The starting design is a 63-residue minibinder that lays two helices and the loop between them against a peptidase C39-like domain-containing protein from Loigolactobacillus. Nothing here is measured in a lab: the structures are computed, and a prediction model judges each effect.

Target sequence: MAFQLQVAAKAQRPILPTGCEIADVAMLLEFRGKQQSLAKIANEIPYSDDPETGFWGNPFNDTGYTMYPPAWRRYFEKHLGSFTDLSKQPVSTFRQQLAKGKPIVVWVEMHGFPAHAILLTGYSTSTFIYNDPYTGKAERRMSSQHLWELMASQHYRAMTY

Starting design: SRRRREPRLLFRLFRILRRQVAERGSDNDKRTRERARALAEAFEAFRKGEPVEPPIREFLRLR

The predicted pose of the binder on its target:
């Protein structure tokens, strides 16, 4: 069975060289008809040296690390109406959320970054379909097994609205 | 005093890894993935107040 949401891809560069999850959130906002610029999102979210409470580093240059799902709750509730932390949930739960019309931000080790974030937009029998803010490309595909492997060092962090 | 530790080393290693990726022209190289994983563990150890030396040592070993 195949399922795919139509989500326009956004590139994190040049505005936010290390703001991958911020670009994913911008894609979520646009998908929900609520368009926000990358800079506006980056200027509104909290900043902290604890990624559970805010973005660690500076996403506007090469010194940004990431912000974890708990820190995103308030932003999601304000701008998207709800927040669901999907961290450590099985891939079957990801499929259920996608089928409900909810693209999913997932943290992965990709592109030589210890923390990258991509946006799941669909699935097929044993694959996921995703937008990658690092390349700016939509409709990328990887196996469910590979996705799970890439999420391991990021402790299987995921979120949606 | 955990909050007083400067994470400068972690971000320096991060910049080294990103430079290496740019020089090689590929991010799916096995060594690059292993270094990224080691660095992710170092960031996690730092956040949790756990020793960062083991994952940093692994990162350096993997040159």
């Amino acid at each position: 069975m195949a399922f795919q949401l139509q989500v326009a891809a956004k590139a994190q560069r040049p505005i936010l060289p290390t703001g991958c999850e911020i670009a994913d959130v911008a894609m979520l906002l646009e998908f929900r008809g609520k368009q926000q610029s990358l800079a506006k999102i980056a200027n509104e979210i909290p900043y902290s040296d604890d990624p559970e409470t805010g973005f660690w580093g500076n996403p506007f240059n090469d010194t940004g690390y990431t912000m974890y799902p708990p820190a995103w709750r308030r932003y999601f509730e304000k701008h998207l109406g709800s927040f669901t932390d999907l961290s450590k949930q099985p891939v079957s739960t990801f499929r259920q959320q996608l089928a409900k019309g909810k693209p999913i931000v997932v943290w992965v080790e990709m592109h030589g970054f210890p923390a990258h974030a991509i946006l799941l937009t669909g699935y097929s029998t044993s694959t996921f379909i995703y937008n990658d803010p690092y390349t700016g490309k939509a409709e990328r595909r990887m196996s469910s097994q590979h996705l799970w492997e890439l999420m391991a060092s990021q402790h299987y962090r995921a979120m949606t609205y | 005093s955990r909050r007083r530790r400067e994470p400068r080393l972690l971000f320096r290693l991060f910049r080294i890894l990103r430079r290496q990726v740019a020089e090689r022209g590929s991010d799916n190289d096995k060594r690059t993935r292993e270094r990224a994983r080691a660095l992710a563990e170092a960031f996690e150890a730092f956040r949790k107040g756990e020793p960062v030396e083991p994952p940093i040592r692994e990162f350096l070993r993997l040159r």

The binding site consists mostly of loops. The binder's F11 and F43 rest on target W56 and Y65, while its F14, L39 and A40 gather around target P114. Salt bridges link binder R18, R37, E44 and R47 to target D62, E109, R157 and E52, respectively. Each new design is made from the best one so far, called the parent.

## Positions 18, 27, 40 and 47

What happens with R18E, D27Q, A40Q and R47Y together?

Predicted binding is far weaker, and the edits are dropped. The binder cannot be placed reliably, so its new contacts are unknown. R18E may repel its former partner, target D62, and R47Y cannot keep the salt bridge to target E52, but no single edit can be blamed.

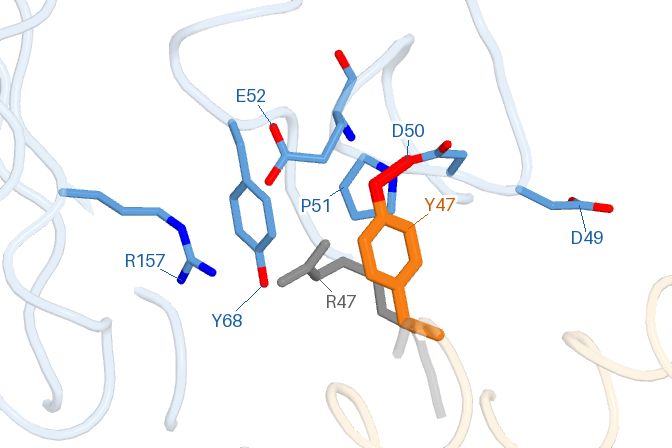
R47Y near target P51, E52 and R157, with the old side chain gray, the new one orange and target residues blue. Here and below, any dashes link polar atoms that lie close in one sampled model; only those that persist from model to model count as bonds in the text.

## Position 41

How does E41L, in the second helix, fare?

The modelled interface improves, making this design the parent. Neither glutamate nor leucine steadily touches the target, so contacts do not explain the gain.

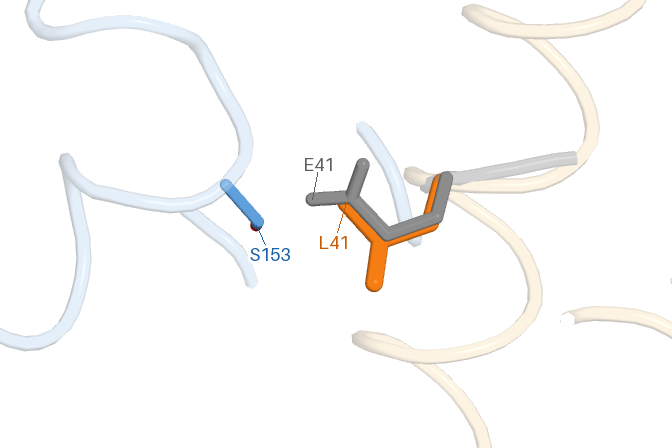
E41L with target S153.

## Positions 7, 11 and 27

What do P7L, F11Y and D27F do?

They are expected to hurt badly and are discarded, with no dependable placement for the binder. In the parent, P7 touches target W56, F11 lies on target W56, T63 and Y65, and D27 hydrogen-bonds to target H111. Phenylalanine cannot make that bond, and tyrosine's hydroxyl may fit poorly at position 11.

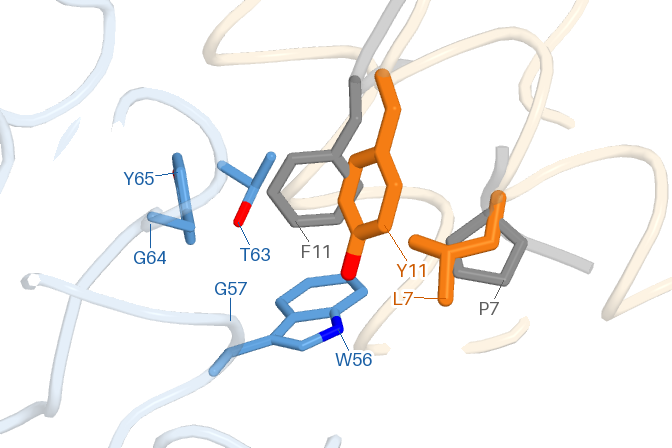
F11Y and P7L laid onto the parent's pose, near target W56, T63 and Y65.

## Position 44

What about reversing a charge in the second helix with E44K?

The modelled interface deteriorates sharply, so E44 stays. It hydrogen-bonds to target Y68, touches target H155 and pairs with target R157. Lysine probably turns that pairing into repulsion, though the new arrangement is too uncertain to show it.

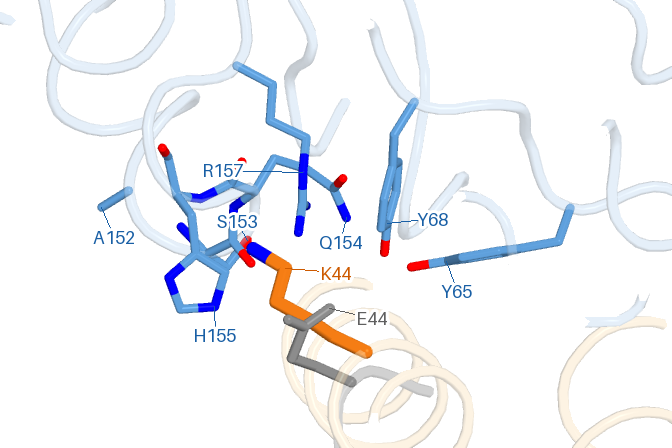
E44K laid onto the parent's pose, near target Y68, H155 and R157.

## Positions 14, 36, 44 and 46

How do F14E, A36L, E44Y and F46M combine?

Predicted binding is much weaker, with no clear docking position, and the parent stands. F14E puts a charge where a ring covers target F113 and P114, and E44Y gives up the salt bridge to target R157. The other edits alter residues facing target G112 and W56, so the cause stays open.

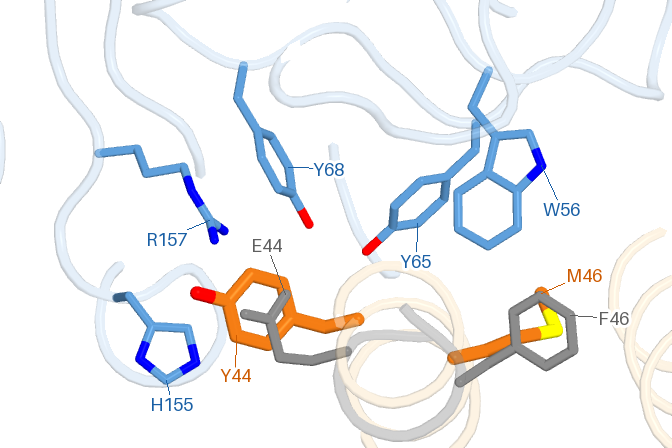
E44Y and F46M laid onto the parent's pose, near target W56, Y68 and R157.

## Positions 11, 18, 27 and 37

What follows from F11Y, R18M, D27N and R37Q?

This set is expected to hurt greatly and is not kept. The binder's placement is uncertain, but methionine cannot reproduce R18's hydrogen bonds to target Y134 and the target H111 backbone. R37Q also removes a positive charge beside target E109. F11Y again comes with other edits, leaving its own effect unknown.

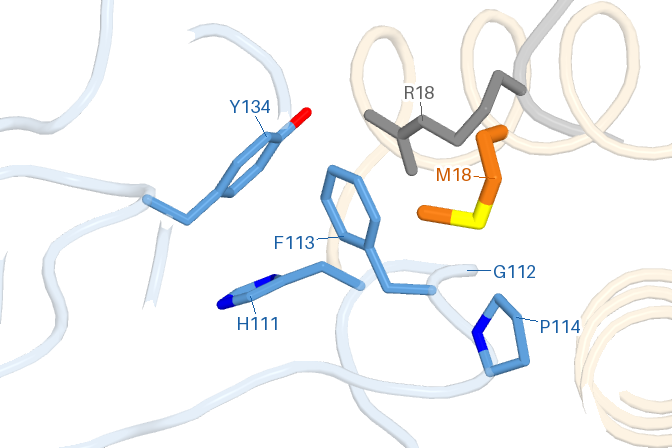
R18M laid onto the parent's pose, near target H111, F113 and Y134.

## Methionine at 36

What does a longer side chain, A36M, do in the second helix?

Predicted binding is stronger, and this design becomes the parent. Alanine reaches only target G112, whereas methionine lies along target E109, M110, G112 and F113. Its flexible, nonpolar chain probably molds to this loop. Binder R18 also shifts, trading its hydrogen bonds for one to the target D62 backbone.

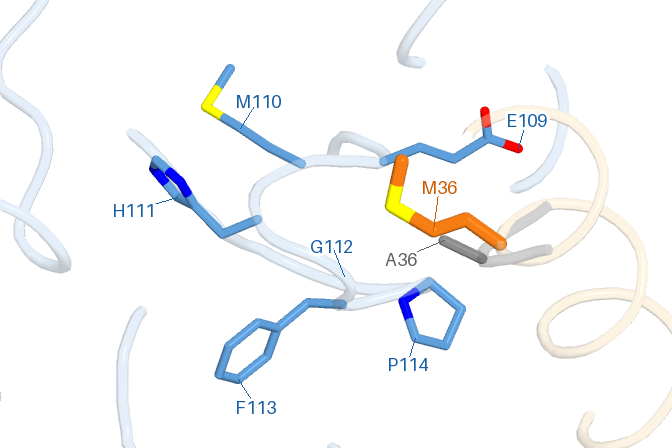
A36M beside the target loop from E109 to P114.

## Serine at 36

And a small polar residue there, M36S?

The modelled interface deteriorates severely, so methionine remains. Serine only grazes the loop that methionine covers, and binder R18 loses contact with target G112. Since small alanine is tolerated in earlier parents, polarity may add to the cost of lost packing.

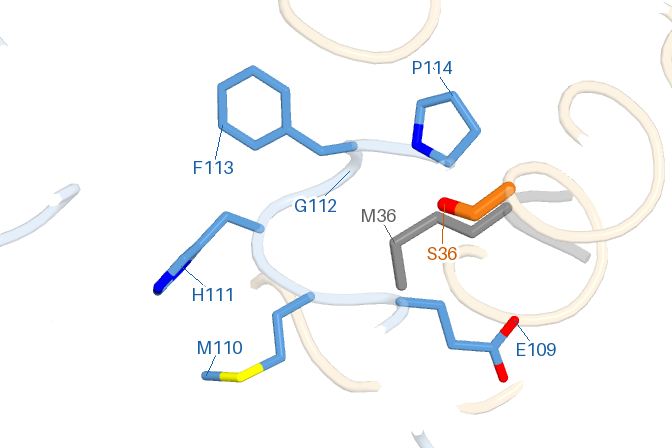
M36S beside the target loop from E109 to P114.

## Positions 7, 14, 15 and 41

What comes of P7A, F14Q, R15Y and L41E?

Together they are expected to help, and all carry forward, undoing E41L. Binder Q14 gives up packing on target Y65 and F113, keeps target P114 and hydrogen-bonds to the target G64 backbone. Binder Y15 touches target D62, as arginine does, while positions 7 and 41 make no lasting contact. Binder R37 also regains its salt bridge to target E109. The credit belongs to the group.

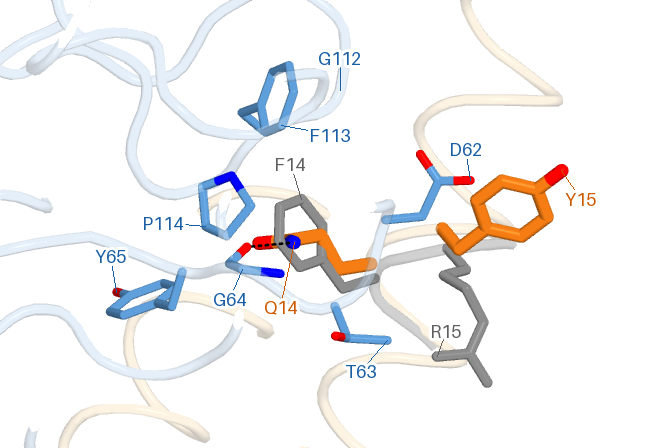
F14Q and R15Y near target D62, G64, F113 and P114.

## Position 47

How does R47L, in the second helix, fare?

Predicted binding is essentially unchanged, and the parent keeps R47. Leucine loses a salt bridge to target D50 but still touches target P51 and Y68 and adds target W56. That packing, with one less positive charge near target R157, may offset the loss.

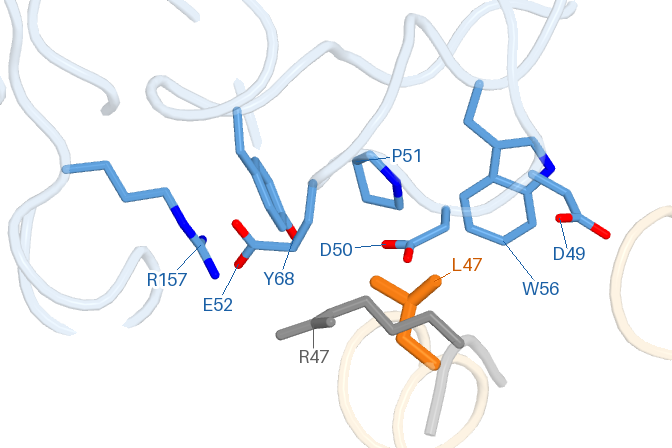
R47L near target D50, P51, W56, Y68 and R157.

## Positions 14, 46 and 50

What is the effect of Q14I, F46V and E50L?

The modelled interface improves, giving a new parent. Binder I14 exchanges the hydrogen bond to target G64 for nonpolar contact spanning target F113 and P114. The binder's smaller V46 still reaches target W56, and its loop position 50 has no steady partner. Isoleucine's fit is a plausible cause, but it is not tested alone.

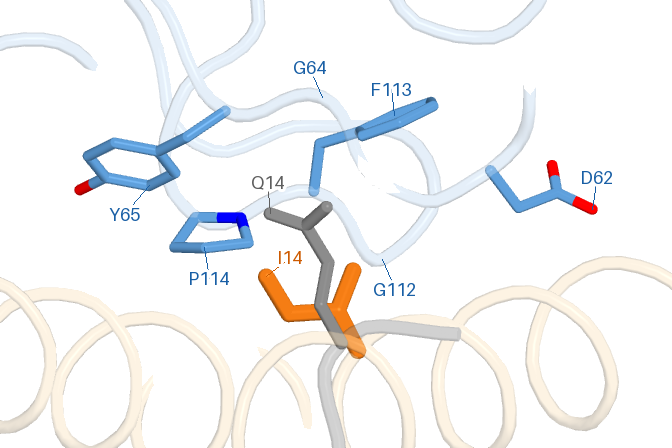
Q14I near target G64, F113 and P114.

## Positions 14, 16, 28 and 45

What about I14Q, I16E, N28D and A45R?

Predicted binding is weaker, so the edits are set aside. Binder Q14 again trades target F113 for the bond to target G64, and N28D loses a hydrogen bond to target H146. Positions 16 and 45 have no steady target contact, though their new charges could act indirectly.

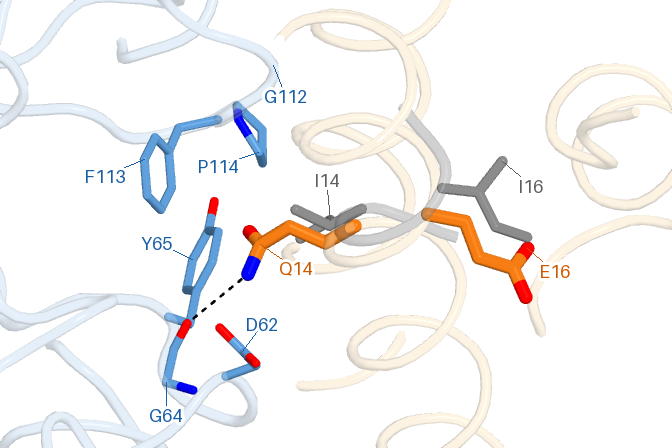
I14Q and I16E with target G64, F113 and P114.

## Positions 11, 17 and 21

How does the design respond to F11A, L17A and V21N in the first helix?

The modelled interface deteriorates drastically, leaving no trustworthy arrangement, and the parent is retained. There, F11 covers target T63 to Y65, L17 meets target G112 and V21 meets target H111. Removing so much nonpolar surface at once probably unseats the helix.

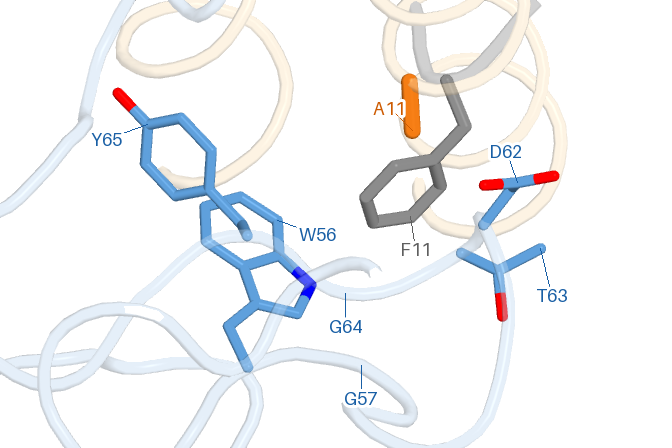
F11A laid onto the parent's pose, near target T63, G64 and Y65.

## Position 15

What does Y15N do in the same helix?

It is expected to hurt a great deal, so Y15 stays. Asparagine still touches target D62 and even adds a hydrogen bond to its backbone, so the contacts do not account for the drop. A larger side chain, like tyrosine or the original arginine, may matter here.

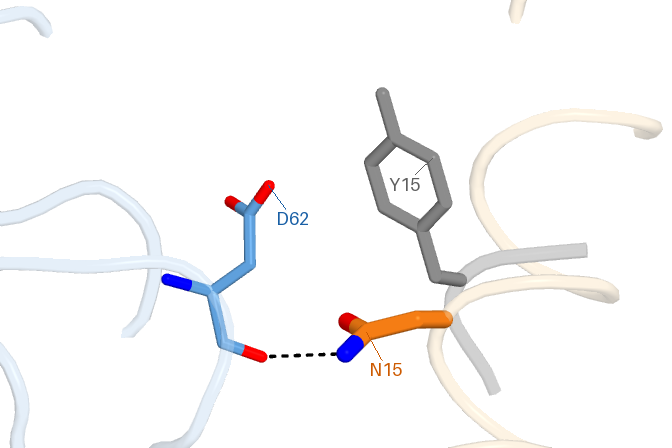
Y15N beside target D62.

## Position 27

What happens with D27L in the connecting loop?

Predicted binding is far weaker, the binder has no reliable position, and D27 is kept. Aspartate rests against target H111 and hydrogen-bonds to its backbone. Leucine's side chain cannot form that bond and may also reshape the binder's loop.

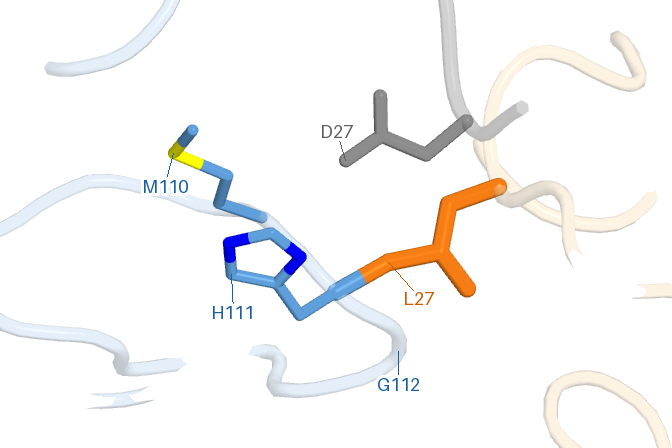
D27L with target M110, H111 and G112.

## Position 14

How does I14M compare with its parent?

The modelled interface holds about level, and I14 remains. Methionine keeps target P114 but loses target F113, while binder F43 gains contact with that same proline, perhaps compensating.

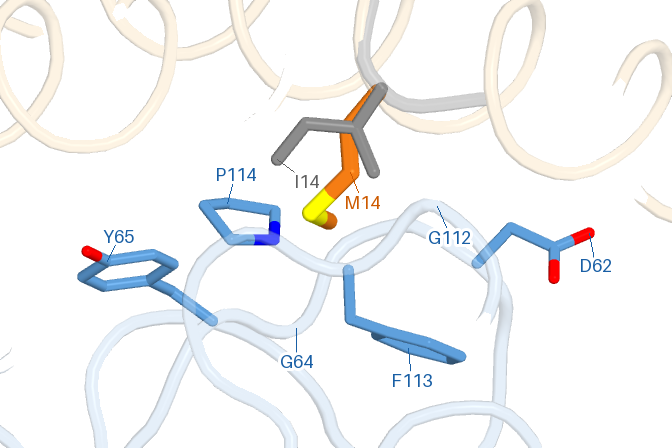
I14M near target F113 and P114.

## Position 28

What about N28H in the loop?

It is expected to make little difference and is not adopted. Histidine loses asparagine's hydrogen bond to target H146, suggesting that this bond contributes little.

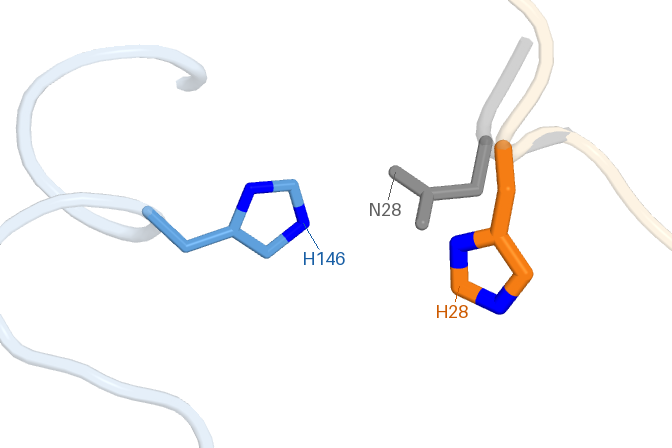
N28H with target H146.

## What the target wants

The best design is the one made by Q14I, F46V and E50L: SRRRREARLLFRLIYILRRQVAERGSDNDKRTRERMRALAEAFEAVRKGLPVEPPIREFLRLR

It differs from the start by P7A, F14I, R15Y, A36M, F46V and E50L. Its interface is modelled with confidence, and its predicted binding is far stronger.

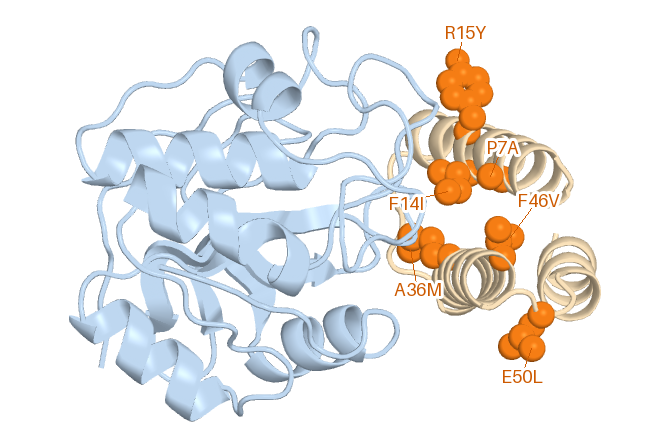
The final complex, with the target pale blue, the binder pale orange and side chains that differ from the start as orange spheres.

The predictions favor nonpolar cover over two target patches. On the target loop from E109 to P114, that means a long, flexible methionine at binder position 36 and isoleucine or methionine at 14, alongside the binder's L17, V21 and L39. Around target W56 and Y65, the best design keeps rings at 11 and 43 and a valine at 46, though none of these is tested alone.

They also favor keeping binder D27 against target H111, E44 near target R157 and Y15 over target D62. The binder's R18 and R37 suit the acidic target D62 and E109, but that evidence comes only from combined edits. Positions 28 and 47 tolerate histidine and leucine, respectively. The clearest things to avoid are a small polar residue at 15 or 36, a nonpolar one at 27, a positive charge at 44, and stripping the first helix of its nonpolar face.